User: How does a small protein grip a mostly helical site where exposed aromatic and aliphatic side chains lie beside charged ones? The target is bacterial NADH-quinone oxidoreductase subunit NuoE, and the binder is a 63-residue minibinder.

Target: MKPVKSDKIDAILSKHQHPSREHLIPILQSVQNEFGYIPKDAVKKIGTMLSISASKIYGVATFYNQFKFNPPGKYHIMVCRGTACHVKGSLSVLNLLEEILKIKAGQTTKDGLFSIETVACMGACSLAPVISINGEYYGEITRDKLEQLVKSIRGKEQKK

Starting binder: PSEAEQLRRLARRFRRIVRILFRRGKISRRQFRSVRIMLYDLELAELRSTYKHMLIMIRRNLQ

Predicted structure:
Amino acid sequence: MKPVKSDKIDAILSKHQHPSREHLIPILQSVQNEFGYIPKDAVKKIGTMLSISASKIYGVATFYNQFKFNPPGKYHIMVCRGTACHVKGSLSVLNLLEEILKIKAGQTTKDGLFSIETVACMGACSLAPVISINGEYYGEITRDKLEQLVKSIRGKEQKK
Amino acid sequence: PSEAEQLRRLARRFRRIVRILFRRGKISRRQFRSVRIMLYDLELAELRSTYKHMLIMIRRNLQ
């Protein structure tokens, strides 16, 4: 897998003829569009190509807060930031997900199974509270339903 | 003004905007802290590009 990923990284970087340090953000965007995240090998190659430290590359990515350095989980969960997506009581669906999965939005669980992304609007407010898992919508979310969904997915993955 | 002076002036403007956004809660403490590293060892053309992208990305992130 490493040689295949490296070849694709090189192909992406070659599209930026005469690259200079001002092209860092477009290059990061190109890499993330291809892989869904920024691989460590890409950070190294970009740093060499642009004569920029890895620390500076991570600083740029942190400030703009849209670049990911961990691969998405096998089950990528999207959740709305809006107040319409609150479970009964005071907890948001996002807070419940972070509690159940023990990660923050933008992170992937250690087993690589789950990741969380927030969006401004899911486009399915009539089903609120709603989440999407790999593009499939699950409405009327409760704590019990979230826990059952997570348990069901983990059970399915263990059978493989 | 020299390129060095232009760089210093634009960096000050960049930091001022970031500070305002942080005080207003529009960016996180983590984002705020990253600015020092991001602005380290900049060239003028690089900072101009960074400034332009900062305005675009903040507008998108702040909704």

Model: It has to cover the greasy surface while leaving charges and backbone polar groups with partners or access to water. All structures and binding outcomes here come from computed models of the complex and assessments of their interfaces, not from measurements.

User: With the starting design as the current lead, what does His53Gln do in the binder's third helix?

Model: It is predicted to diminish binding. Histidine rests against target Ile25 and Tyr64, and so does glutamine, so the contacts alone don't explain the loss. A flat ring may suit these neighbours better than a flexible polar amide. His53 stays.

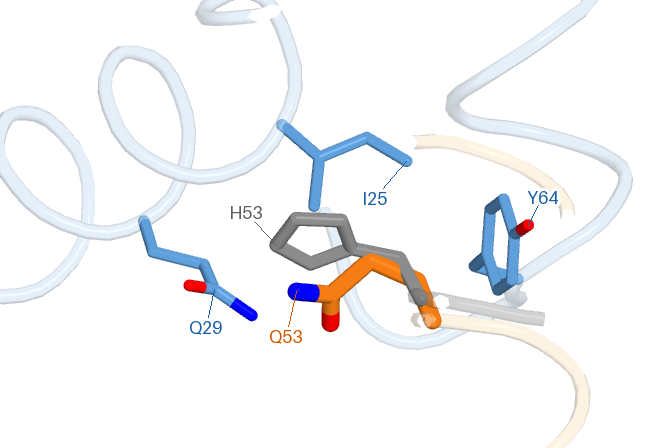
His53Gln near target Ile25, Gln29 and Tyr64, with the old binder laid onto the new pose, the old side chain gray, the new one orange and target residues blue. Dashes in these pictures mark polar contacts in a single prediction; some don't hold up in repeat predictions, and the text doesn't count them.

User: And Val18Ala, in the first helix?

Model: Predicted affinity is about the same. The smaller alanine still reaches target Phe63, as valine does, and binder Met38 adds a contact with target Tyr64. The starting design remains the current lead.

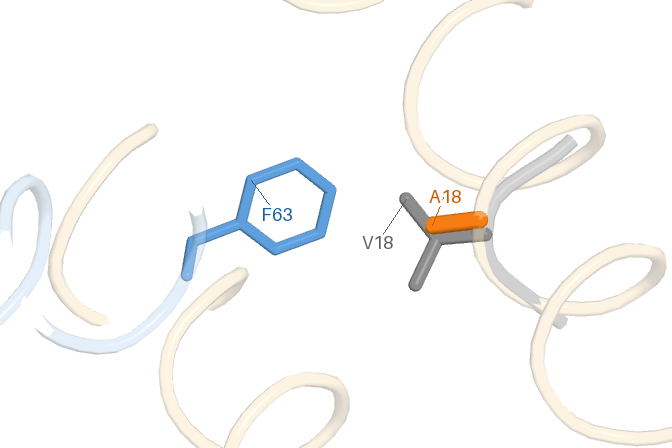
Val18Ala beside target Phe63.

User: What about Leu42Val, in the loop between the second and third helices?

Model: The calculation favors it, and this design becomes the current lead. Either side chain only grazes target Lys56. Elsewhere, binder Ile37 now meets target Lys56 and binder Met38 meets target Tyr64, while hydrogen bonds disappear between binder Ser34 and target Phe63 and between binder Asp41 and target Lys56. The shorter, beta-branched valine may adjust how the loop seats the helices, but this mixed exchange offers no clear cause.

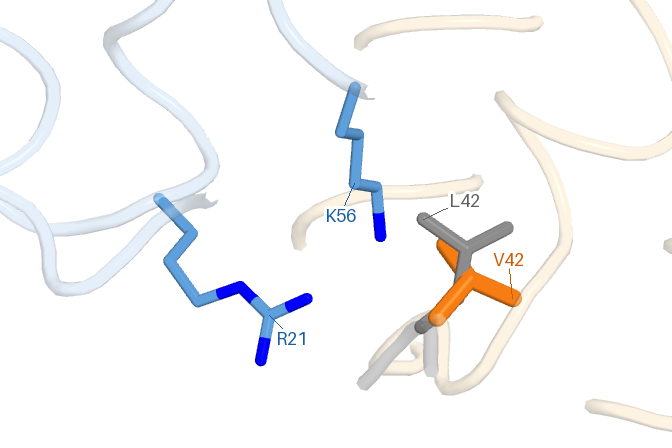
Leu42Val with target Arg21 and Lys56.

User: How does Asp41Ala fare in that loop?

Model: Predicted affinity decreases sharply, and the change is dropped. Asp41 hydrogen-bonds through its backbone to target Arg21; with alanine, the binder cannot be placed reliably. Alanine has the same backbone groups, so the carboxylate probably matters by shaping the loop or complementing the target's nearby positive charges.

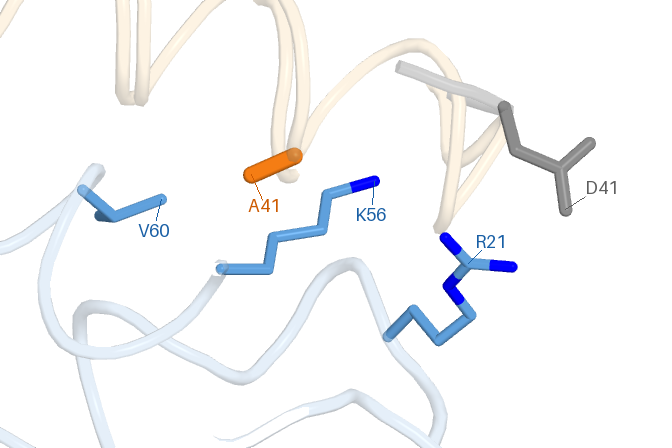
Asp41Ala laid onto the earlier design's pose, with target Arg21, Lys56 and Val60.

User: What happens with Thr50Tyr, in the third helix?

Model: The modelled interaction gets stronger. Threonine lies against target Tyr64, whereas tyrosine reaches target Ile25 and Val60 and preserves the hydrogen bond from its own backbone to Tyr64. Binder Ile37 also picks up target Ser55. The large ring plausibly covers nonpolar surface beyond threonine's reach. The current lead now carries Leu42Val/Thr50Tyr.

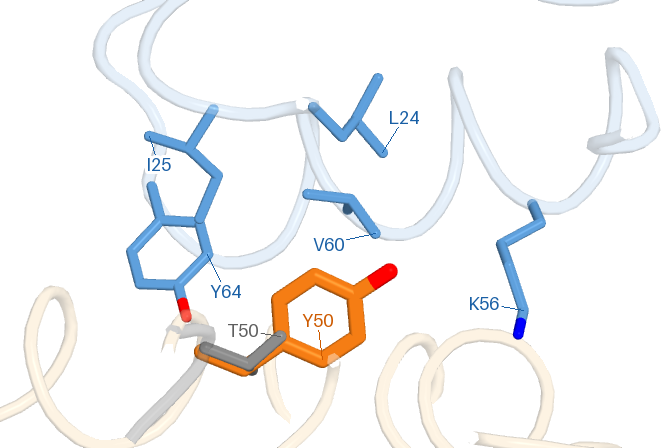
Thr50Tyr among target Leu24, Ile25, Lys56, Val60 and Tyr64, with the old binder laid onto the new pose.

User: And Lys26Leu, in the loop after the first helix?

Model: The calculation has no real preference. Neither residue makes a lasting contact with the target, which may be why removing the charge matters little. The binder keeps Lys26.

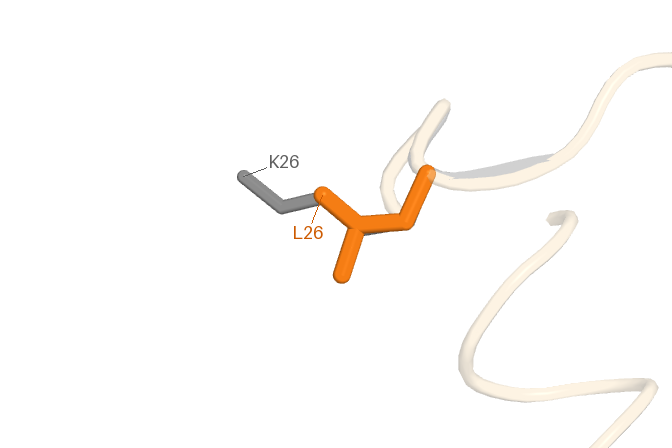
Lys26Leu, with the old binder laid onto the new pose and no target residue near enough to draw.

User: What does Asn61Met do, near the end of the third helix?

Model: Predicted binding holds level. Asparagine has no steady partner on the target, and the longer, greasier methionine finds none either. The current lead stands.

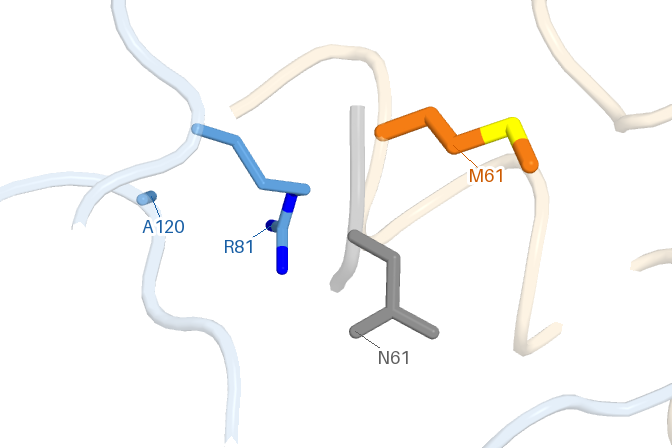
Asn61Met with target Arg81 and Ala120.

User: How does Val18Ala behave on the Leu42Val/Thr50Tyr background?

Model: Again, predicted affinity hardly moves. Both residues touch target Phe63, though binder Ser34 now loses contact with target Thr62. Valine's extra methyl groups seem dispensable in both backgrounds, but removing them brings no advantage, and Val18 stays.

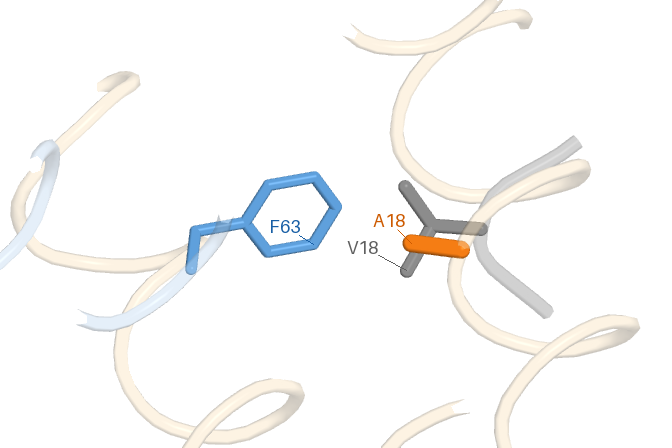
Val18Ala next to target Phe63.

User: What about Asn61Tyr?

Model: The modelled interaction is essentially unchanged. An aromatic ring needs a surface to lie against, and tyrosine, like asparagine, engages none consistently here. The change is not carried forward.

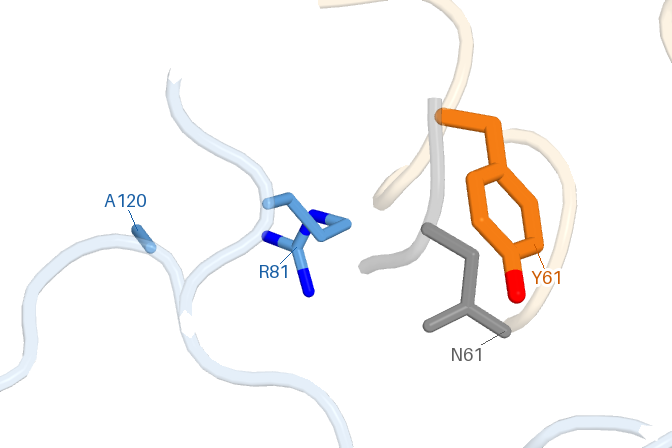
Asn61Tyr with target Arg81 and Ala120.

User: How does a design with His53Tyr compare?

Model: It is neither favored nor disfavored by the calculation. Tyrosine retains histidine's contacts with target Ile25 and Tyr64 and adds target Pro26. Set beside the glutamine result, this suggests that a ring is useful here, while extra reach adds little. His53 remains.

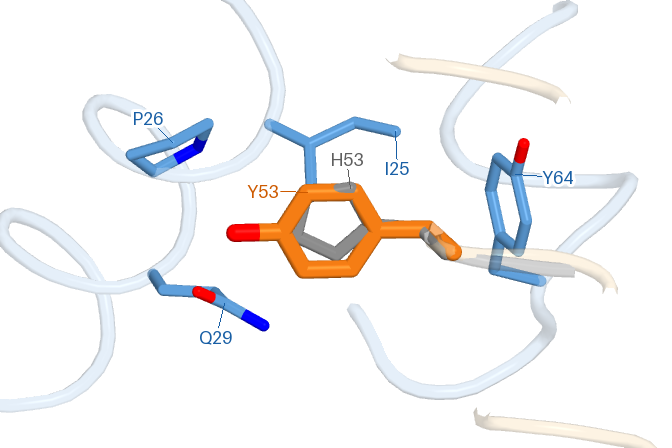
His53Tyr with target Ile25, Pro26, Gln29 and Tyr64.

User: And Asn61Ala?

Model: Predicted affinity stays where it is, and so does the current lead. Alanine is as detached from the target as asparagine. With small, flexible and aromatic replacements all behaving alike, this position appears to lie outside the working interface.

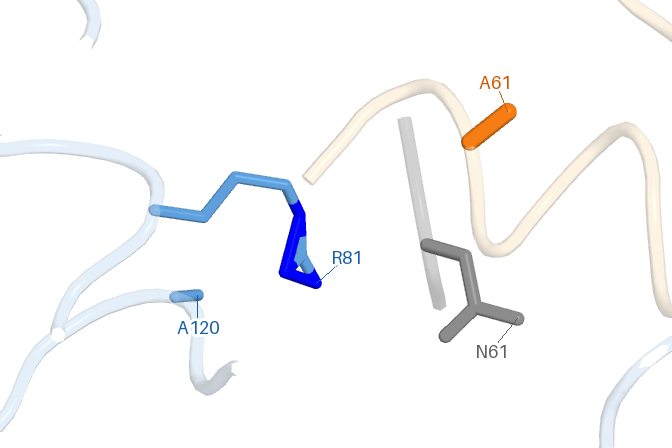
Asn61Ala with target Arg81 and Ala120.

User: What does Met57Glu do in the third helix?

Model: It leaves modelled binding about the same. Methionine lies against target Phe63 and Tyr64. Glutamate keeps Tyr64, gives up Phe63 and hydrogen-bonds to the backbone of target Asn65 and Gln66. Binder Gln31 also gains a hydrogen bond to target Asn65, while binder Ile37 leaves target Ser55. The new bonds may only repay the lost packing and the cost of stripping water from a carboxylate. Met57 is retained.

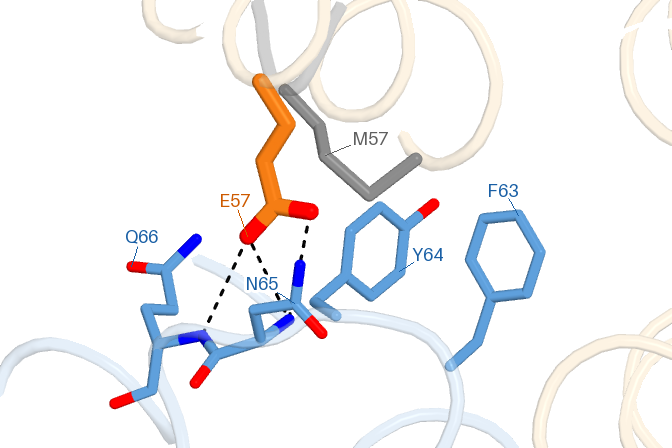
Met57Glu with target Phe63, Tyr64, Asn65 and Gln66.

User: What about Phe14Ile, in the first helix?

Model: There is little difference in predicted affinity. Phenylalanine touches target Phe63, whereas isoleucine has no persistent partner. Binder Ser34 loses its packing and hydrogen bond with target Gly59, and binder Ile37 loses target Ser55, while binder Tyr50 gains target Leu24. Several other binder residues surround target Phe63, perhaps making this ring expendable. The current lead keeps Phe14.

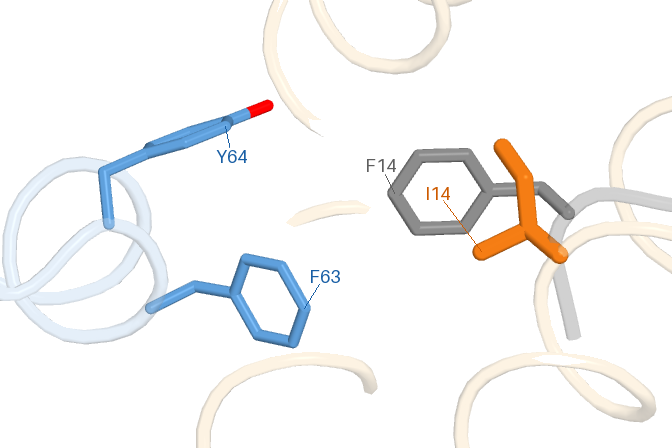
Phe14Ile with target Phe63 and Tyr64.

User: How does Glu43Tyr fare, in the loop before the third helix?

Model: It is strongly disfavored by the calculation. Glutamate lies along target Arg21 and forms a salt bridge with it, while the tyrosine design yields no trustworthy arrangement of the complex. A neutral ring cannot replace that charge pairing, the likely reason for the loss, although its bulk could also disturb the loop. Glu43 stays.

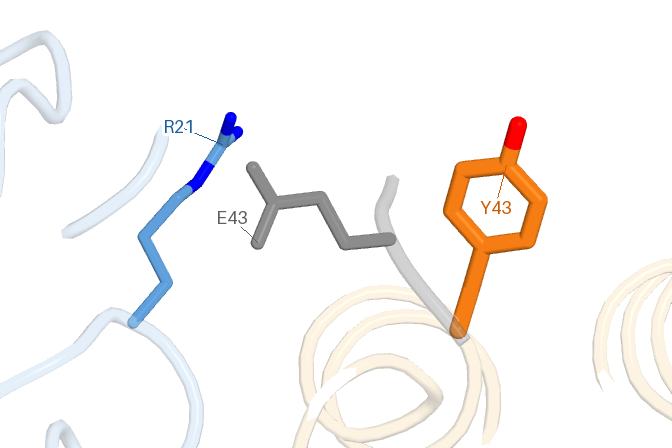
Glu43Tyr laid onto the earlier design's pose, beside target Arg21.

User: And Arg60Ser, late in the third helix?

Model: The design is on a par with the current lead in predicted binding. Neither arginine nor serine holds on to the target. Binder Gln31 gains a hydrogen bond to target Asn65, which binder Met57 now touches too, without evident benefit. The change is set aside.

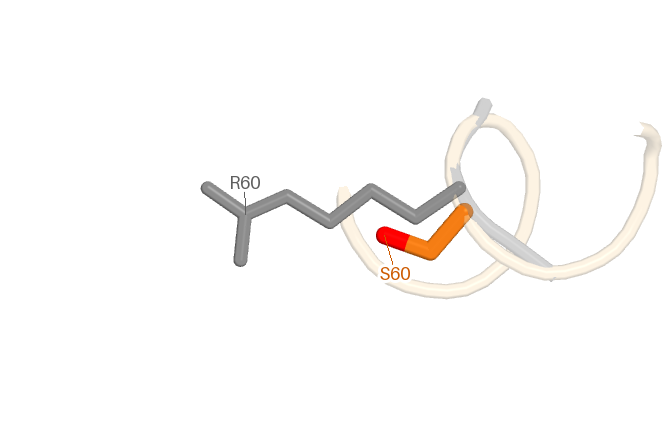
Arg60Ser, with no target residue close enough to show.

User: What happens with Ser34Ala, in the second helix?

Model: The modelled interaction is about as strong as before. Alanine keeps serine's close fit against target Gly59 and Thr62 but loses the hydrogen bond to the Gly59 backbone. That bond seems to contribute little overall, perhaps because water serves the hydroxyl equally well in the free binder. Ser34 is kept.

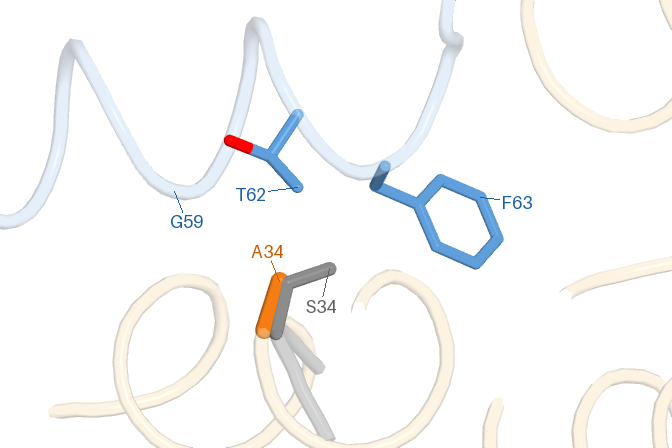
Ser34Ala with target Gly59, Thr62 and Phe63.

User: What does His53Trp do?

Model: Predicted affinity is much the same, so histidine stays. Tryptophan likewise covers target Ile25 and Tyr64, and it extends to target Gln29. Histidine, tyrosine and tryptophan fare alike while glutamine falls behind, which points to an aromatic face mattering more than its size.

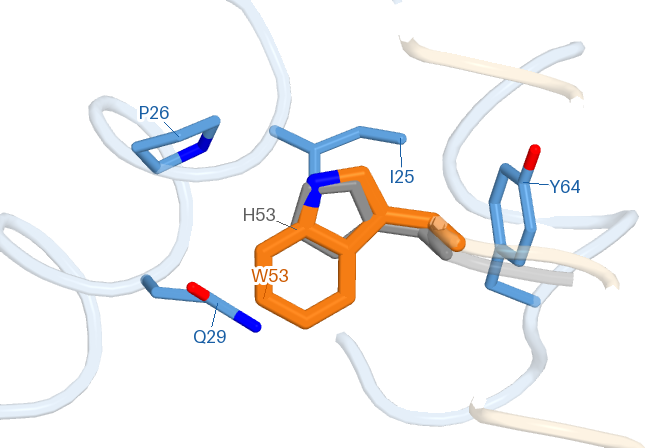
His53Trp with target Ile25, Pro26, Gln29 and Tyr64.

User: How about Tyr50Arg?

Model: This change is predicted to diminish binding greatly. Tyrosine sits against target Ile25 and Val60, with its backbone bonded to target Tyr64; with arginine, the prediction settles on no dependable binding mode. Since threonine is accommodated and tyrosine preferred, the probable problem is a positive charge on nonpolar surface near target Lys56. Tyr50 remains.

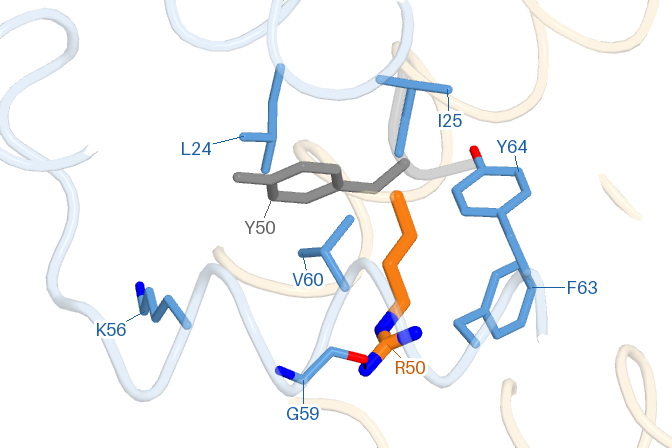
Tyr50Arg laid onto the earlier design's pose, with target residues including Ile25, Lys56, Val60 and Tyr64.

User: And Gln31Leu, in the second helix?

Model: The modelled interaction gets much weaker, and Gln31 stays. Glutamine touches target Phe63 and Asn65 and hydrogen-bonds to the Phe63 backbone. Leucine keeps only the packing against Phe63. Binder Val18 and Ile37 also part from target Phe63 and Ser55, respectively, and binder Ser34 loses its bond to target Gly59.

New hydrogen bonds from the backbones of binder Met38 and Ser49 to target Lys56 and Tyr64, respectively, do not compensate, nor does binder Tyr50 meeting Tyr64. The amide may fix the position of the second helix in a way a hydrocarbon cannot.

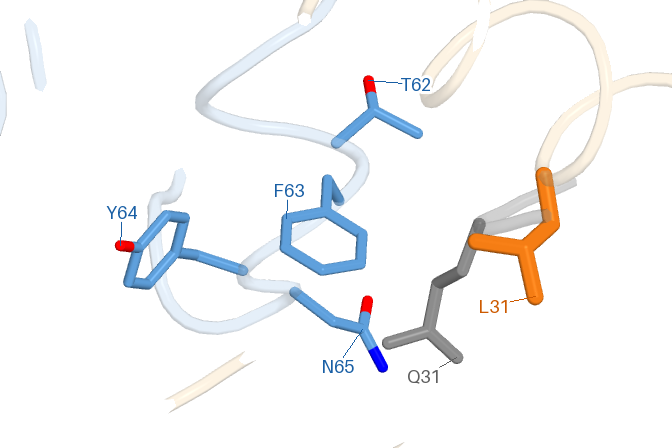
Gln31Leu with target Thr62, Phe63, Tyr64 and Asn65.

User: Which design ranks highest overall?

Model: Leu42Val/Thr50Tyr does. The calculation favors it over the start by a wide margin, and its interface is predicted with confidence.

Final binder: PSEAEQLRRLARRFRRIVRILFRRGKISRRQFRSVRIMLYDVELAELRSYYKHMLIMIRRNLQ

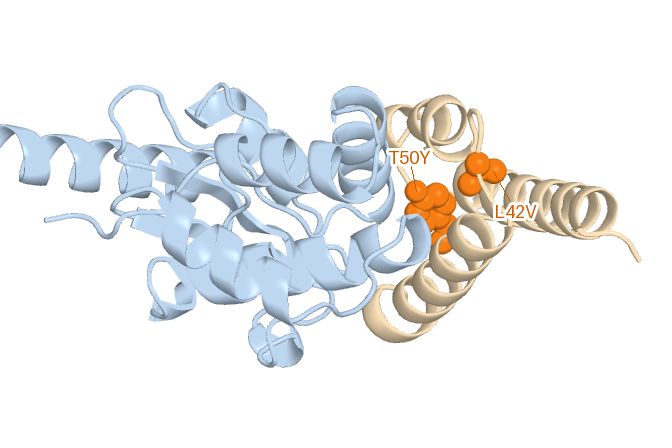
The whole final complex, with the target pale blue, the binder pale orange and the Leu42Val/Thr50Tyr side chains as orange spheres.

User: What does this target want from a binder?

Model: The predictions favor aromatic cover for target Ile25, Val60 and Tyr64, with tyrosine at binder position 50 and a ring at 53. Binder Phe14, Val18, Val35, Met38, Met54 and Met57 form a nonpolar shell around target Phe63, though positions 14, 18 and 57 each tolerate the replacement tried. A small serine or alanine at binder position 34 fits against target Gly59.

They also favor specific polar partners. Binder Gln31 bonds to the target backbone, while the acidic stretch of binder Asp41, Glu43 and Glu46 faces target Arg21 and Lys56. Within that stretch, valine is preferred to leucine at 42, probably for an indirect reason.

The changes to avoid, by these predictions, are removing the acid at binder position 41 or 43, trading the amide at 31 for a hydrocarbon, putting arginine at 50 and replacing the ring at 53 with glutamine. Binder positions 26, 60 and 61 make no lasting target contact, and the changes tried there offer no predicted gain.